# Recognition of a Xylanibacter muris DUF4982 protein by a nanobody

The target was a DUF4982 domain-containing protein from Xylanibacter muris.

Target sequence: MPEAGKGKKTPMLHLCSKRFKERIHPETEVKAYTTCKEATLFVNGKKISTQKADSMHRVTWNITLRKGSNSIRVTANGGLQEETLWVLK

Starting nanobody, numbered sequentially: QVQLVESGGGLVQAGGSLRLSCAASRSDVSVLEMGWYRQAPGKQRELVADIESDGNTNYADSVKGRFTIARDNAKNTAYLQMNSLKPEDTAVYYCNAFIFDGVLLELWGQGTQVTVSS

Predicted complex (target, then binder):
Amino acid sequence: MPEAGKGKKTPMLHLCSKRFKERIHPETEVKAYTTCKEATLFVNGKKISTQKADSMHRVTWNITLRKGSNSIRVTANGGLQEETLWVLK
Amino acid sequence: QVQLVESGGGLVQAGGSLRLSCAASRSDVSVLEMGWYRQAPGKQRELVADIESDGNTNYADSVKGRFTIARDNAKNTAYLQMNSLKPEDTAVYYCNAFIFDGVLLELWGQGTQVTVSS
């Protein structure tokens, strides 16, 4: 349910395509939107890098998935976090 | 207030085509991601296709090569071209979007019936 007006100053973090769990290409883009200055990506528990959000509030990483399960976790300031599991077939 | 306006469903014979549309009711908001889910009777809602603001697309395996999602950012509108339709594509199709207008909002369309007859 949308909560118009609520949280207007509240930081947000959205991980794109989080629900597309079945992947077929090992070379994969991870994209997130955030009102924070930067976000950090973890893959299978390992920190990949911290990236600054661009003028469109986007943060992008290019990664290589391992065959099978890959845990994807994105964090931003203030305890914001999004996570999913992508399975490379 | 922002809403998603859907159109384009209907009844079609197997092998036919339909094009669904989903437009945000305001052009002055940022649409980050748009897509479609579908739900057949007695089934769970499933993701069909989604498109990000930069045009990057994702498809469920069951529709790859048959369905194409596209967007017109000037109109905050997405389109789902559904070709080579099969009876198993019969479902209610729901547009879903994430928009940002000072806060992040998730919106759902009202749903559009697609019926594919054999």
């Amino acid at each position: 349910m949308p909560e118009a007006g609520k949280g207007k100053k509240t930081p947000m973090l959205h991980l794109c395509s989080k629900r597309f769990k079945e992947r077929i290409h090992p070379e994969t883009e991870v994209k997130a939107y955030t009102t924070c200055k930067e976000a950090t990506l973890f893959v299978n528990g390992k920190k990949i890098s911290t990236q600054k959000a661009d003028s469109m509030h986007r943060v992008t990483w290019n990664i290589t998935l391992r065959k099978g399960s890959n845990s994807i976790r994105v964090t931003a300031n203030g305890g914001l976090q999004e996570e999913t599991l992508w399975v490379l077939k | 207030q922002v809403q998603l306006v859907e159109s384009g469903g209907g009844l079609v014979q197997a092998g036919g085509s339909l094009r669904l549309s989903c437009a945000a009711s305001r052009s002055d908001v940022s649409v980050l991601e748009m897509g479609w889910y579908r739900q057949a009777p007695g089934k769970q809602r499933e993701l069909v296709a989604d498109i990000e603001s930069d045009g990057n697309t994702n498809y469920a395996d069951s529709v790859k090569g048959r369905f194409t999602i596209a967007r017109d950012n000037a109109k905050n509108t997405a389109y789902l071209q559904m070709n080579s339709l099969k009876p198993e594509d019969t479902a209610v199709y729901y547009c879903n979007a994430f928009i940002f207008d000072g806060v992040l909002l998730e919106l759902w369309g009202q749903g559009t019936q697609v019926t594919v007859s054999s």

Every structure and binding outcome described here was computed rather than measured.

## The CDR3 tip and CDR1

The first mutant was Gly102Tyr + Val103His. In the binder's CDR3, Gly102 had grazed target Gly7, and Val103 had made no steady contact. Relative to the starting design, predicted binding improved, and this mutant became the working design. Tyr102 lay against target Lys6 and Gly7, hydrogen-bonded to the Gly7 backbone and formed a backbone-to-backbone bond with target Thr10, which His103 brushed. Binder Phe100 gained target Lys9, while binder Tyr37 lost its hydrogen bond to target Arg19. Better engagement of the target's N-terminal loop probably helped, though neither change was isolated.

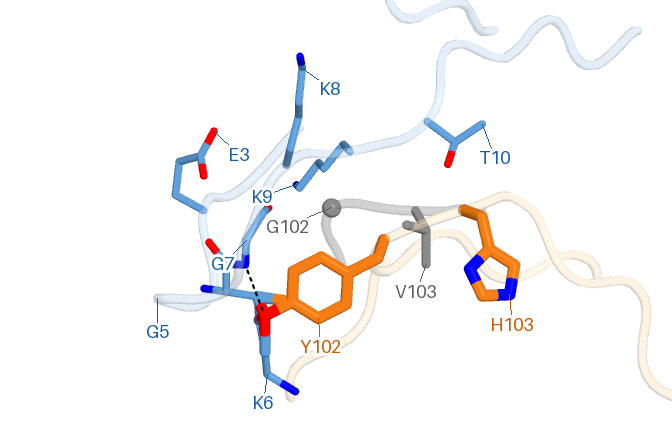
Gly102Tyr + Val103His beside target Lys6, Gly7 and Thr10, with old side chains gray, new ones orange and target residues blue. These views use one predicted model apiece and draw its polar contacts as dashes; the text follows the consensus of the predictions, so the two can differ.

Leu32Pro replaced a CDR1 leucine that rested against target His14 and Tyr33. Applied to the working design, it yielded a much looser binder in the prediction and was discarded. Proline kept Tyr33 but lost His14, and despite some new contacts elsewhere, binder Tyr102 lost its bond to target Thr10. The short, rigid ring probably could not match leucine's reach.

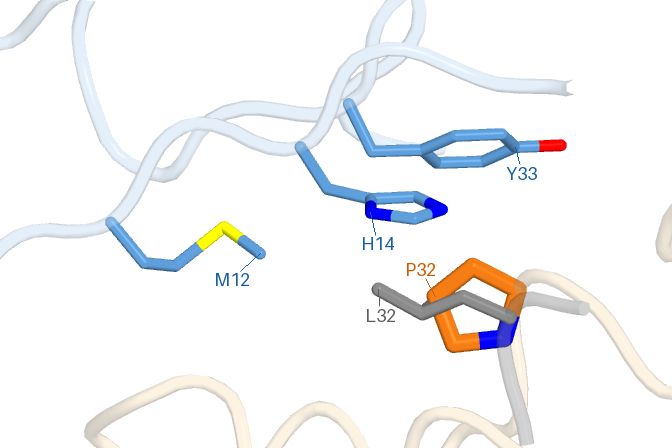
Leu32Pro beside target Met12, His14 and Tyr33.

Leu32Val + Tyr102Gln altered the same leucine and the tyrosine lying along target Lys6 and Gly7. Compared with the working design, the pair was predicted to reduce affinity sharply and was dropped. Gln102 shifted to target Lys9 and kept the backbone bond to Thr10. Valine, like proline, missed target His14, again suggesting insufficient reach, although the glutamine may also have contributed.

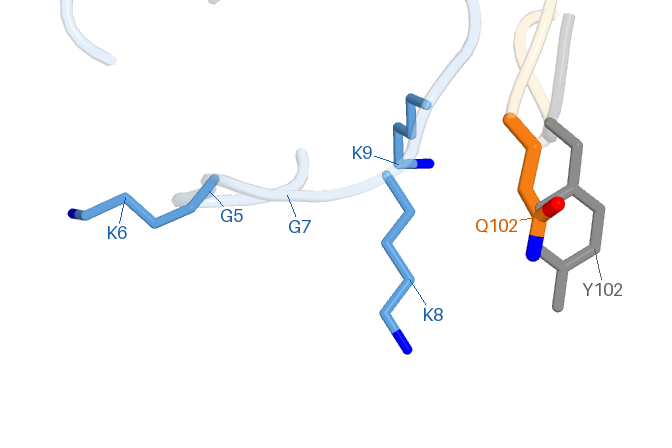
Tyr102Gln beside target Lys6, Gly7 and Lys9.

## Around target His14 and the neighboring loops

Tyr59Leu + Phe98Leu removed two binder rings: Tyr59 in CDR2, which skimmed target Phe20, and Phe98 in CDR3, which lay against target His14. The pair probably left the binder holding the target far less tightly, by prediction, and was rejected. No reliable complex emerged. Losing a flat aromatic partner for the histidine was a plausible but unproven cause.

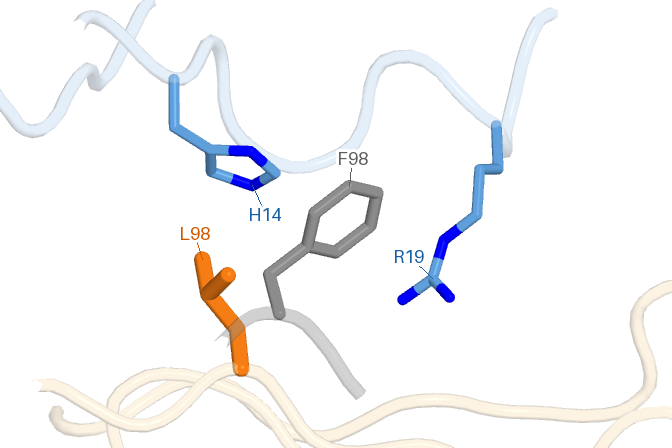
Phe98Leu beside target His14 and Arg19.

Tyr102Ile exchanged only the tyrosine that contacted target Lys6, Gly7 and Thr10. Following this change, the binder was predicted to bind about as strongly as before, and the working design kept tyrosine. Ile102 retained just the backbone bond to Thr10, but binder Asp101 and His103 gained hydrogen bonds to target Lys9 and Thr10, respectively. These neighbors may have compensated for the missing ring.

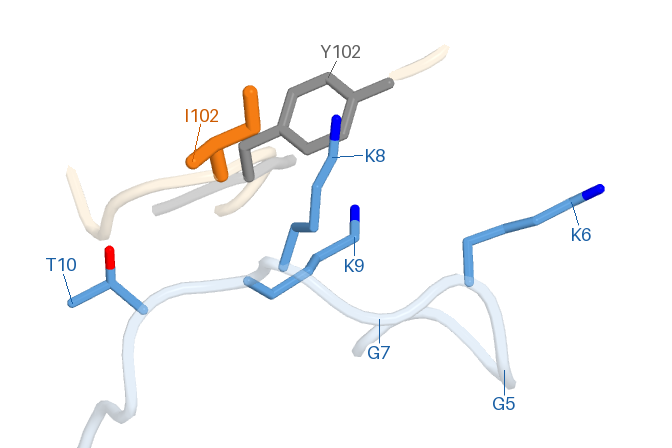
Tyr102Ile beside target Lys6, Gly7, Lys9 and Thr10.

Glu33Ile replaced a CDR1 glutamate that touched target Cys16 and hydrogen-bonded to His14 and the Ser17 backbone. According to the structural model, it greatly decreased binding, so glutamate stayed. The mutant could not be placed on the target with confidence. Isoleucine's side chain cannot form hydrogen bonds, and it probably left those polar target groups without a partner.

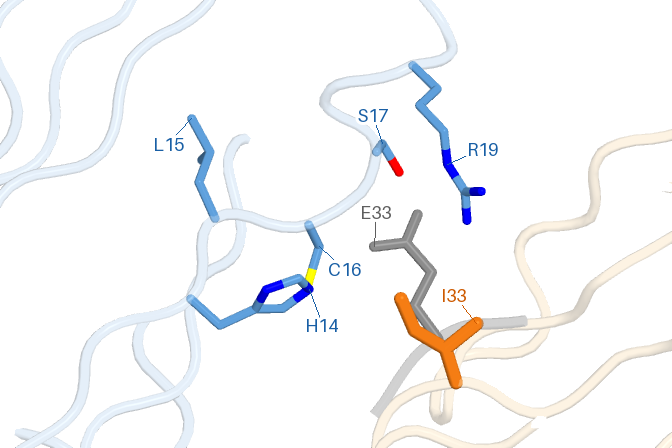
Glu33Ile beside target His14, Cys16 and Ser17.

Asp50Thr + Asp101Leu removed two binder carboxylates, the first hydrogen-bonded to target Ser17 and the second salt-bridged to target Lys6. Relative to the working design, predicted binding improved, and both changes were carried forward. Thr50 only brushed target Ser17 and Leu101 target Lys9, while binder Leu47 gained contact with target Arg19. The contacts did not readily explain the result, though the aspartates may have cost more to strip of water than their bonds repaid.

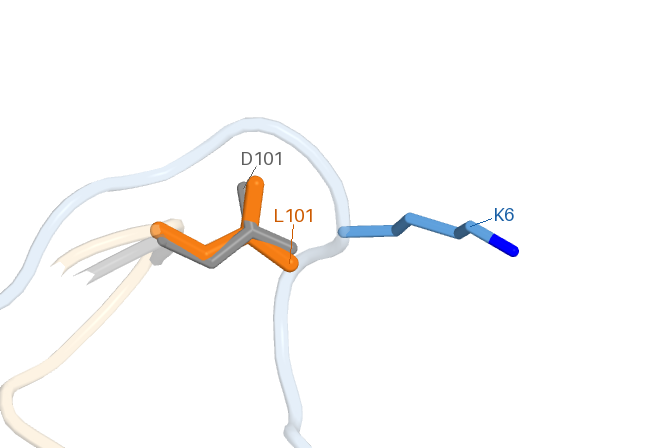
Asp101Leu beside target Lys6.

Leu32Pro + Phe100Asn + Tyr102Arg altered three binder contacts. Leu32 now touched target Met12, His14 and Tyr33; Phe100 touched target Lys9, Met12 and Thr35; and Tyr102 met target Gly7 and Thr10. The combination yielded a far looser binder in the model and was set aside. Its placement was uncertain. Proline had already been unfavorable alone, and a small polar asparagine probably covered Met12 poorly.

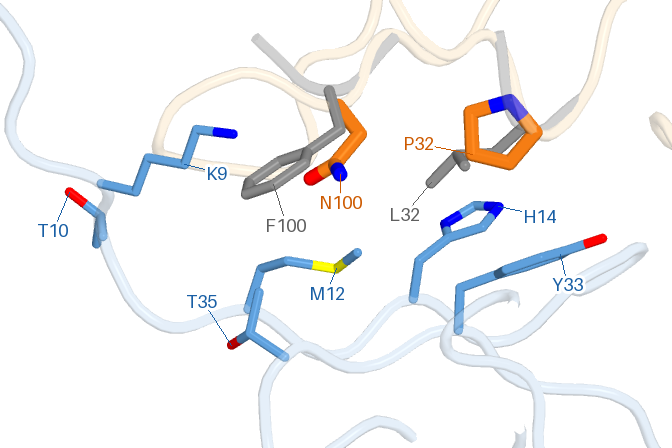
Phe100Asn and Leu32Pro, overlaid on the earlier pose, beside target Met12, His14, Tyr33 and Thr35.

## CDR2 and the flanking loops

Ser53Thr + Asn58Ser changed two polar CDR2 residues. Ser53 hydrogen-bonded to target Tyr33, while Asn58 bonded to target Ser17 and leaned on Phe20. Compared with the working design, the pair was predicted to reduce affinity greatly and was not kept. No dependable binding geometry was found. Serine may have been too short to replace the asparagine, or threonine's branch may have crowded its site.

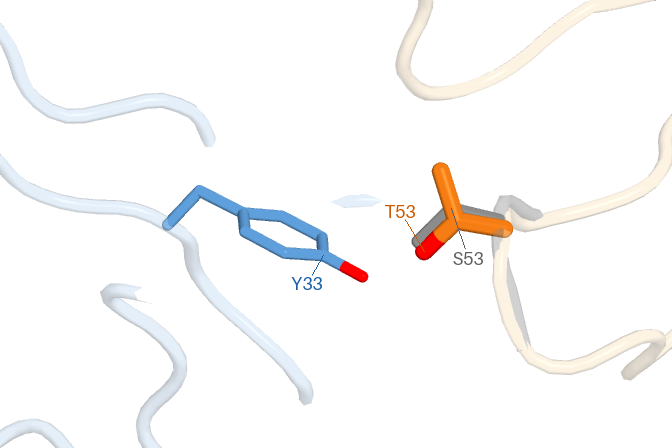
Ser53Thr, overlaid on the earlier pose, beside target Tyr33.

Ser53Arg + Tyr59Phe + His103Tyr changed the serine bonded to target Tyr33 and two residues that lightly touched target Phe20 and Thr10, respectively. The prediction was that this probably left the binder holding the target more tightly, and all three changes entered the working design. Arg53 lay against target Tyr33 and hydrogen-bonded to the Met56 backbone, while binder Glu52 lost close packing with target Lys31. Phe59 and Tyr103 remained peripheral, making arginine's longer reach the likeliest explanation, though it was not tested alone.

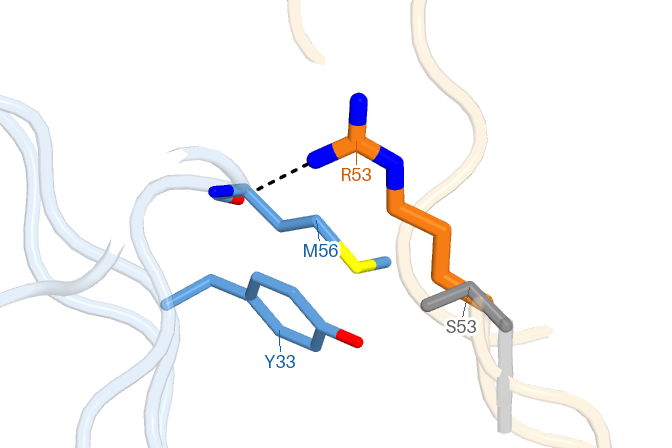
Ser53Arg beside target Tyr33 and Met56.

Leu32Asn + Glu33Leu swapped the polarity of the adjacent CDR1 residues, which together contacted target Met12, His14, Cys16, Ser17 and Tyr33. Following these changes, the binder was expected to bind much more weakly, and both were discarded. The model settled on no credible complex. An amide probably suited the leucine's hydrophobic site poorly, while leucine could not supply the glutamate's hydrogen bonds.

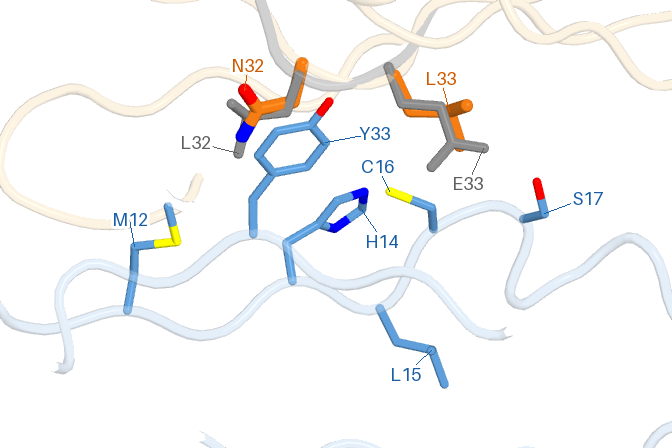
Glu33Leu and Leu32Asn, overlaid on the earlier pose, beside target Met12, His14, Ser17 and Tyr33.

Arg53Ile + Phe100Leu replaced the arginine spanning target Tyr33 and Met56 and the ring covering target Lys9, Met12 and Thr35. According to the structural model, the pair decreased binding markedly, and it was rejected. No trustworthy arrangement resulted. Both replacements were smaller and aliphatic, so either might have left its surface underfilled.

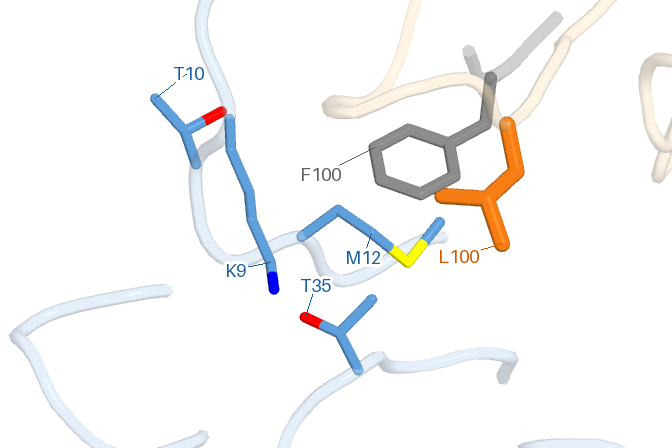
Phe100Leu beside target Lys9, Met12 and Thr35.

Leu32Ser + Phe98Asn + Glu106Asp changed two hydrophobic neighbors of target His14 and the CDR3 glutamate salt-bridged to target Arg19. Relative to the working design, predicted binding deteriorated severely, and none was retained. The binder's position became uncertain. The changes probably uncovered the histidine, and the shorter aspartate may have struggled to reach the arginine.

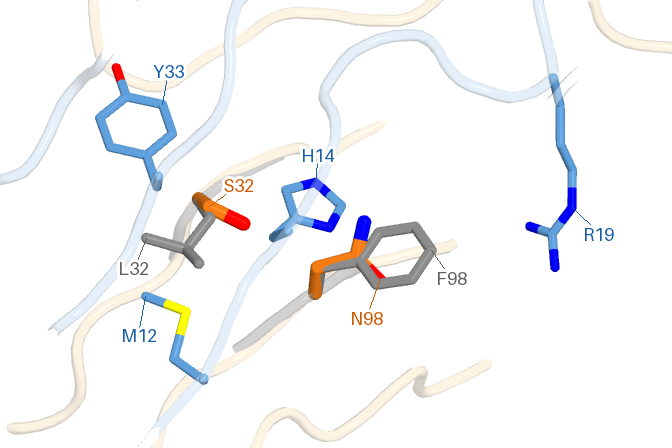
Leu32Ser and Phe98Asn, overlaid on the earlier pose, beside target Met12, His14, Arg19 and Tyr33.

## Around target Tyr33 and the N-terminus

Arg53Phe replaced only the arginine that touched target Tyr33 and bonded to the Met56 backbone. Applied to the working design, it yielded a tighter binder in the prediction and was carried forward. Phe53 gave up that bond but kept Tyr33 and added target Met1 and Pro2. In CDR1, binder Ser30 touched Met1 and bonded to the Pro2 backbone, and binder Asp28 formed a backbone bond with target Gly5. The nonpolar ring apparently gave the target's N-terminus a surface to settle against.

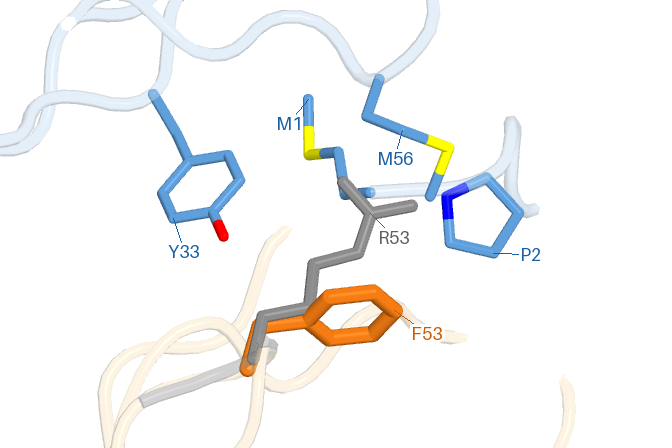
Arg53Phe beside target Met1, Pro2, Tyr33 and Met56.

Ser30Pro + Glu52Asn + Phe53His altered both binder residues touching target Met1 and Pro2, along with the glutamate that contacted target Cys16, bonded to Ser17 and salt-bridged Lys31. Compared with the working design, the combination was predicted to reduce affinity steeply and was dropped. No convincing complex remained. Proline lacks serine's hydrogen-bond donors, asparagine lacks the charge, and histidine is more polar than phenylalanine, so any could have contributed.

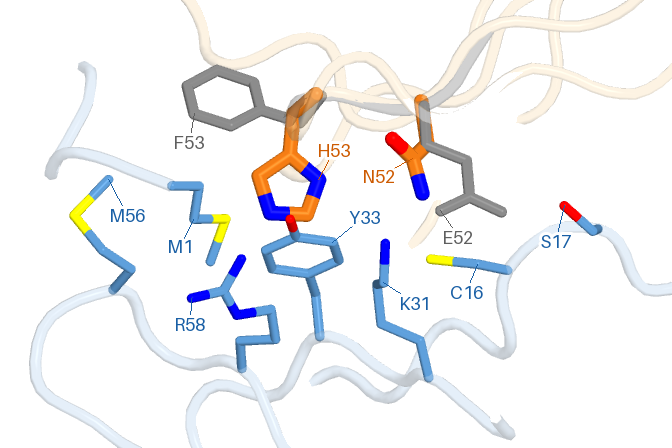
Phe53His and Glu52Asn, overlaid on the earlier pose, beside target Met1, Ser17, Lys31 and Tyr33.

Glu33Asn + Phe59Ile + Tyr102His changed the glutamate bonded to target His14 and Ser17, the ring grazing target Phe20, and the tyrosine along target Lys6, Gly7 and Thr10. In the model, this probably left the binder holding the target far less tightly, and it was not adopted. The complex was poorly defined. Asparagine's shorter, neutral side chain suggested that polarity alone might not replace Glu33, although the accompanying changes clouded that inference.

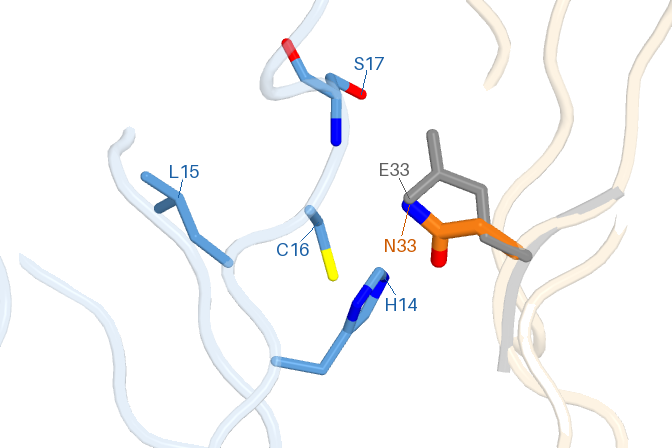
Glu33Asn, overlaid on the earlier pose, beside target His14, Cys16 and Ser17.

## What the target wanted from a binder

The best design overall was the Arg53Phe mutant, which differed from the start by Asp50Thr + Ser53Phe + Tyr59Phe + Asp101Leu + Gly102Tyr + Val103Tyr. It had a confidently modelled interface and far better predicted binding than the starting nanobody.

Final sequence: QVQLVESGGGLVQAGGSLRLSCAASRSDVSVLEMGWYRQAPGKQRELVATIEFDGNTNFADSVKGRFTIARDNAKNTAYLQMNSLKPEDTAVYYCNAFIFLYYLLELWGQGTQVTVSS

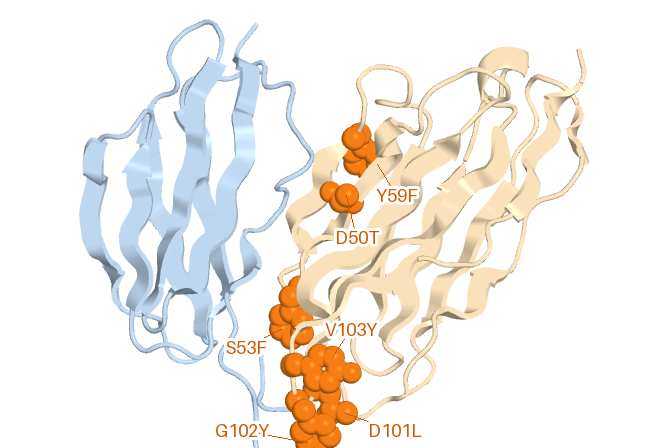
The final complex, with the target pale blue, the binder pale orange and side chains that differ from the start shown as orange spheres.

The predictions favored large hydrophobic side chains around target Met12 and His14, supplied by binder Leu32, Phe98 and Phe100, beside a glutamate at binder position 33 that bonded to target His14 and Ser17. Single changes supported Leu32 and Glu33 directly, whereas evidence for the two rings came from combined changes. At binder position 53, phenylalanine was preferred to arginine against target Met1, Pro2 and Tyr33. Binder position 102 bonded to target Thr10 through its backbone and accommodated tyrosine or isoleucine.

The favored design also kept binder Glu52, Asp54 and Glu106 opposite target Lys31, Arg58 and Arg19, with binder Asn58 bridging target Ser17 and Phe20. Not every acid was needed, since the aspartates at binder positions 50 and 101 were better replaced as a pair. The predictions argued against shortening Leu32 or making position 33 hydrophobic and, less directly, against shrinking the rings at 98 and 100 or making them polar.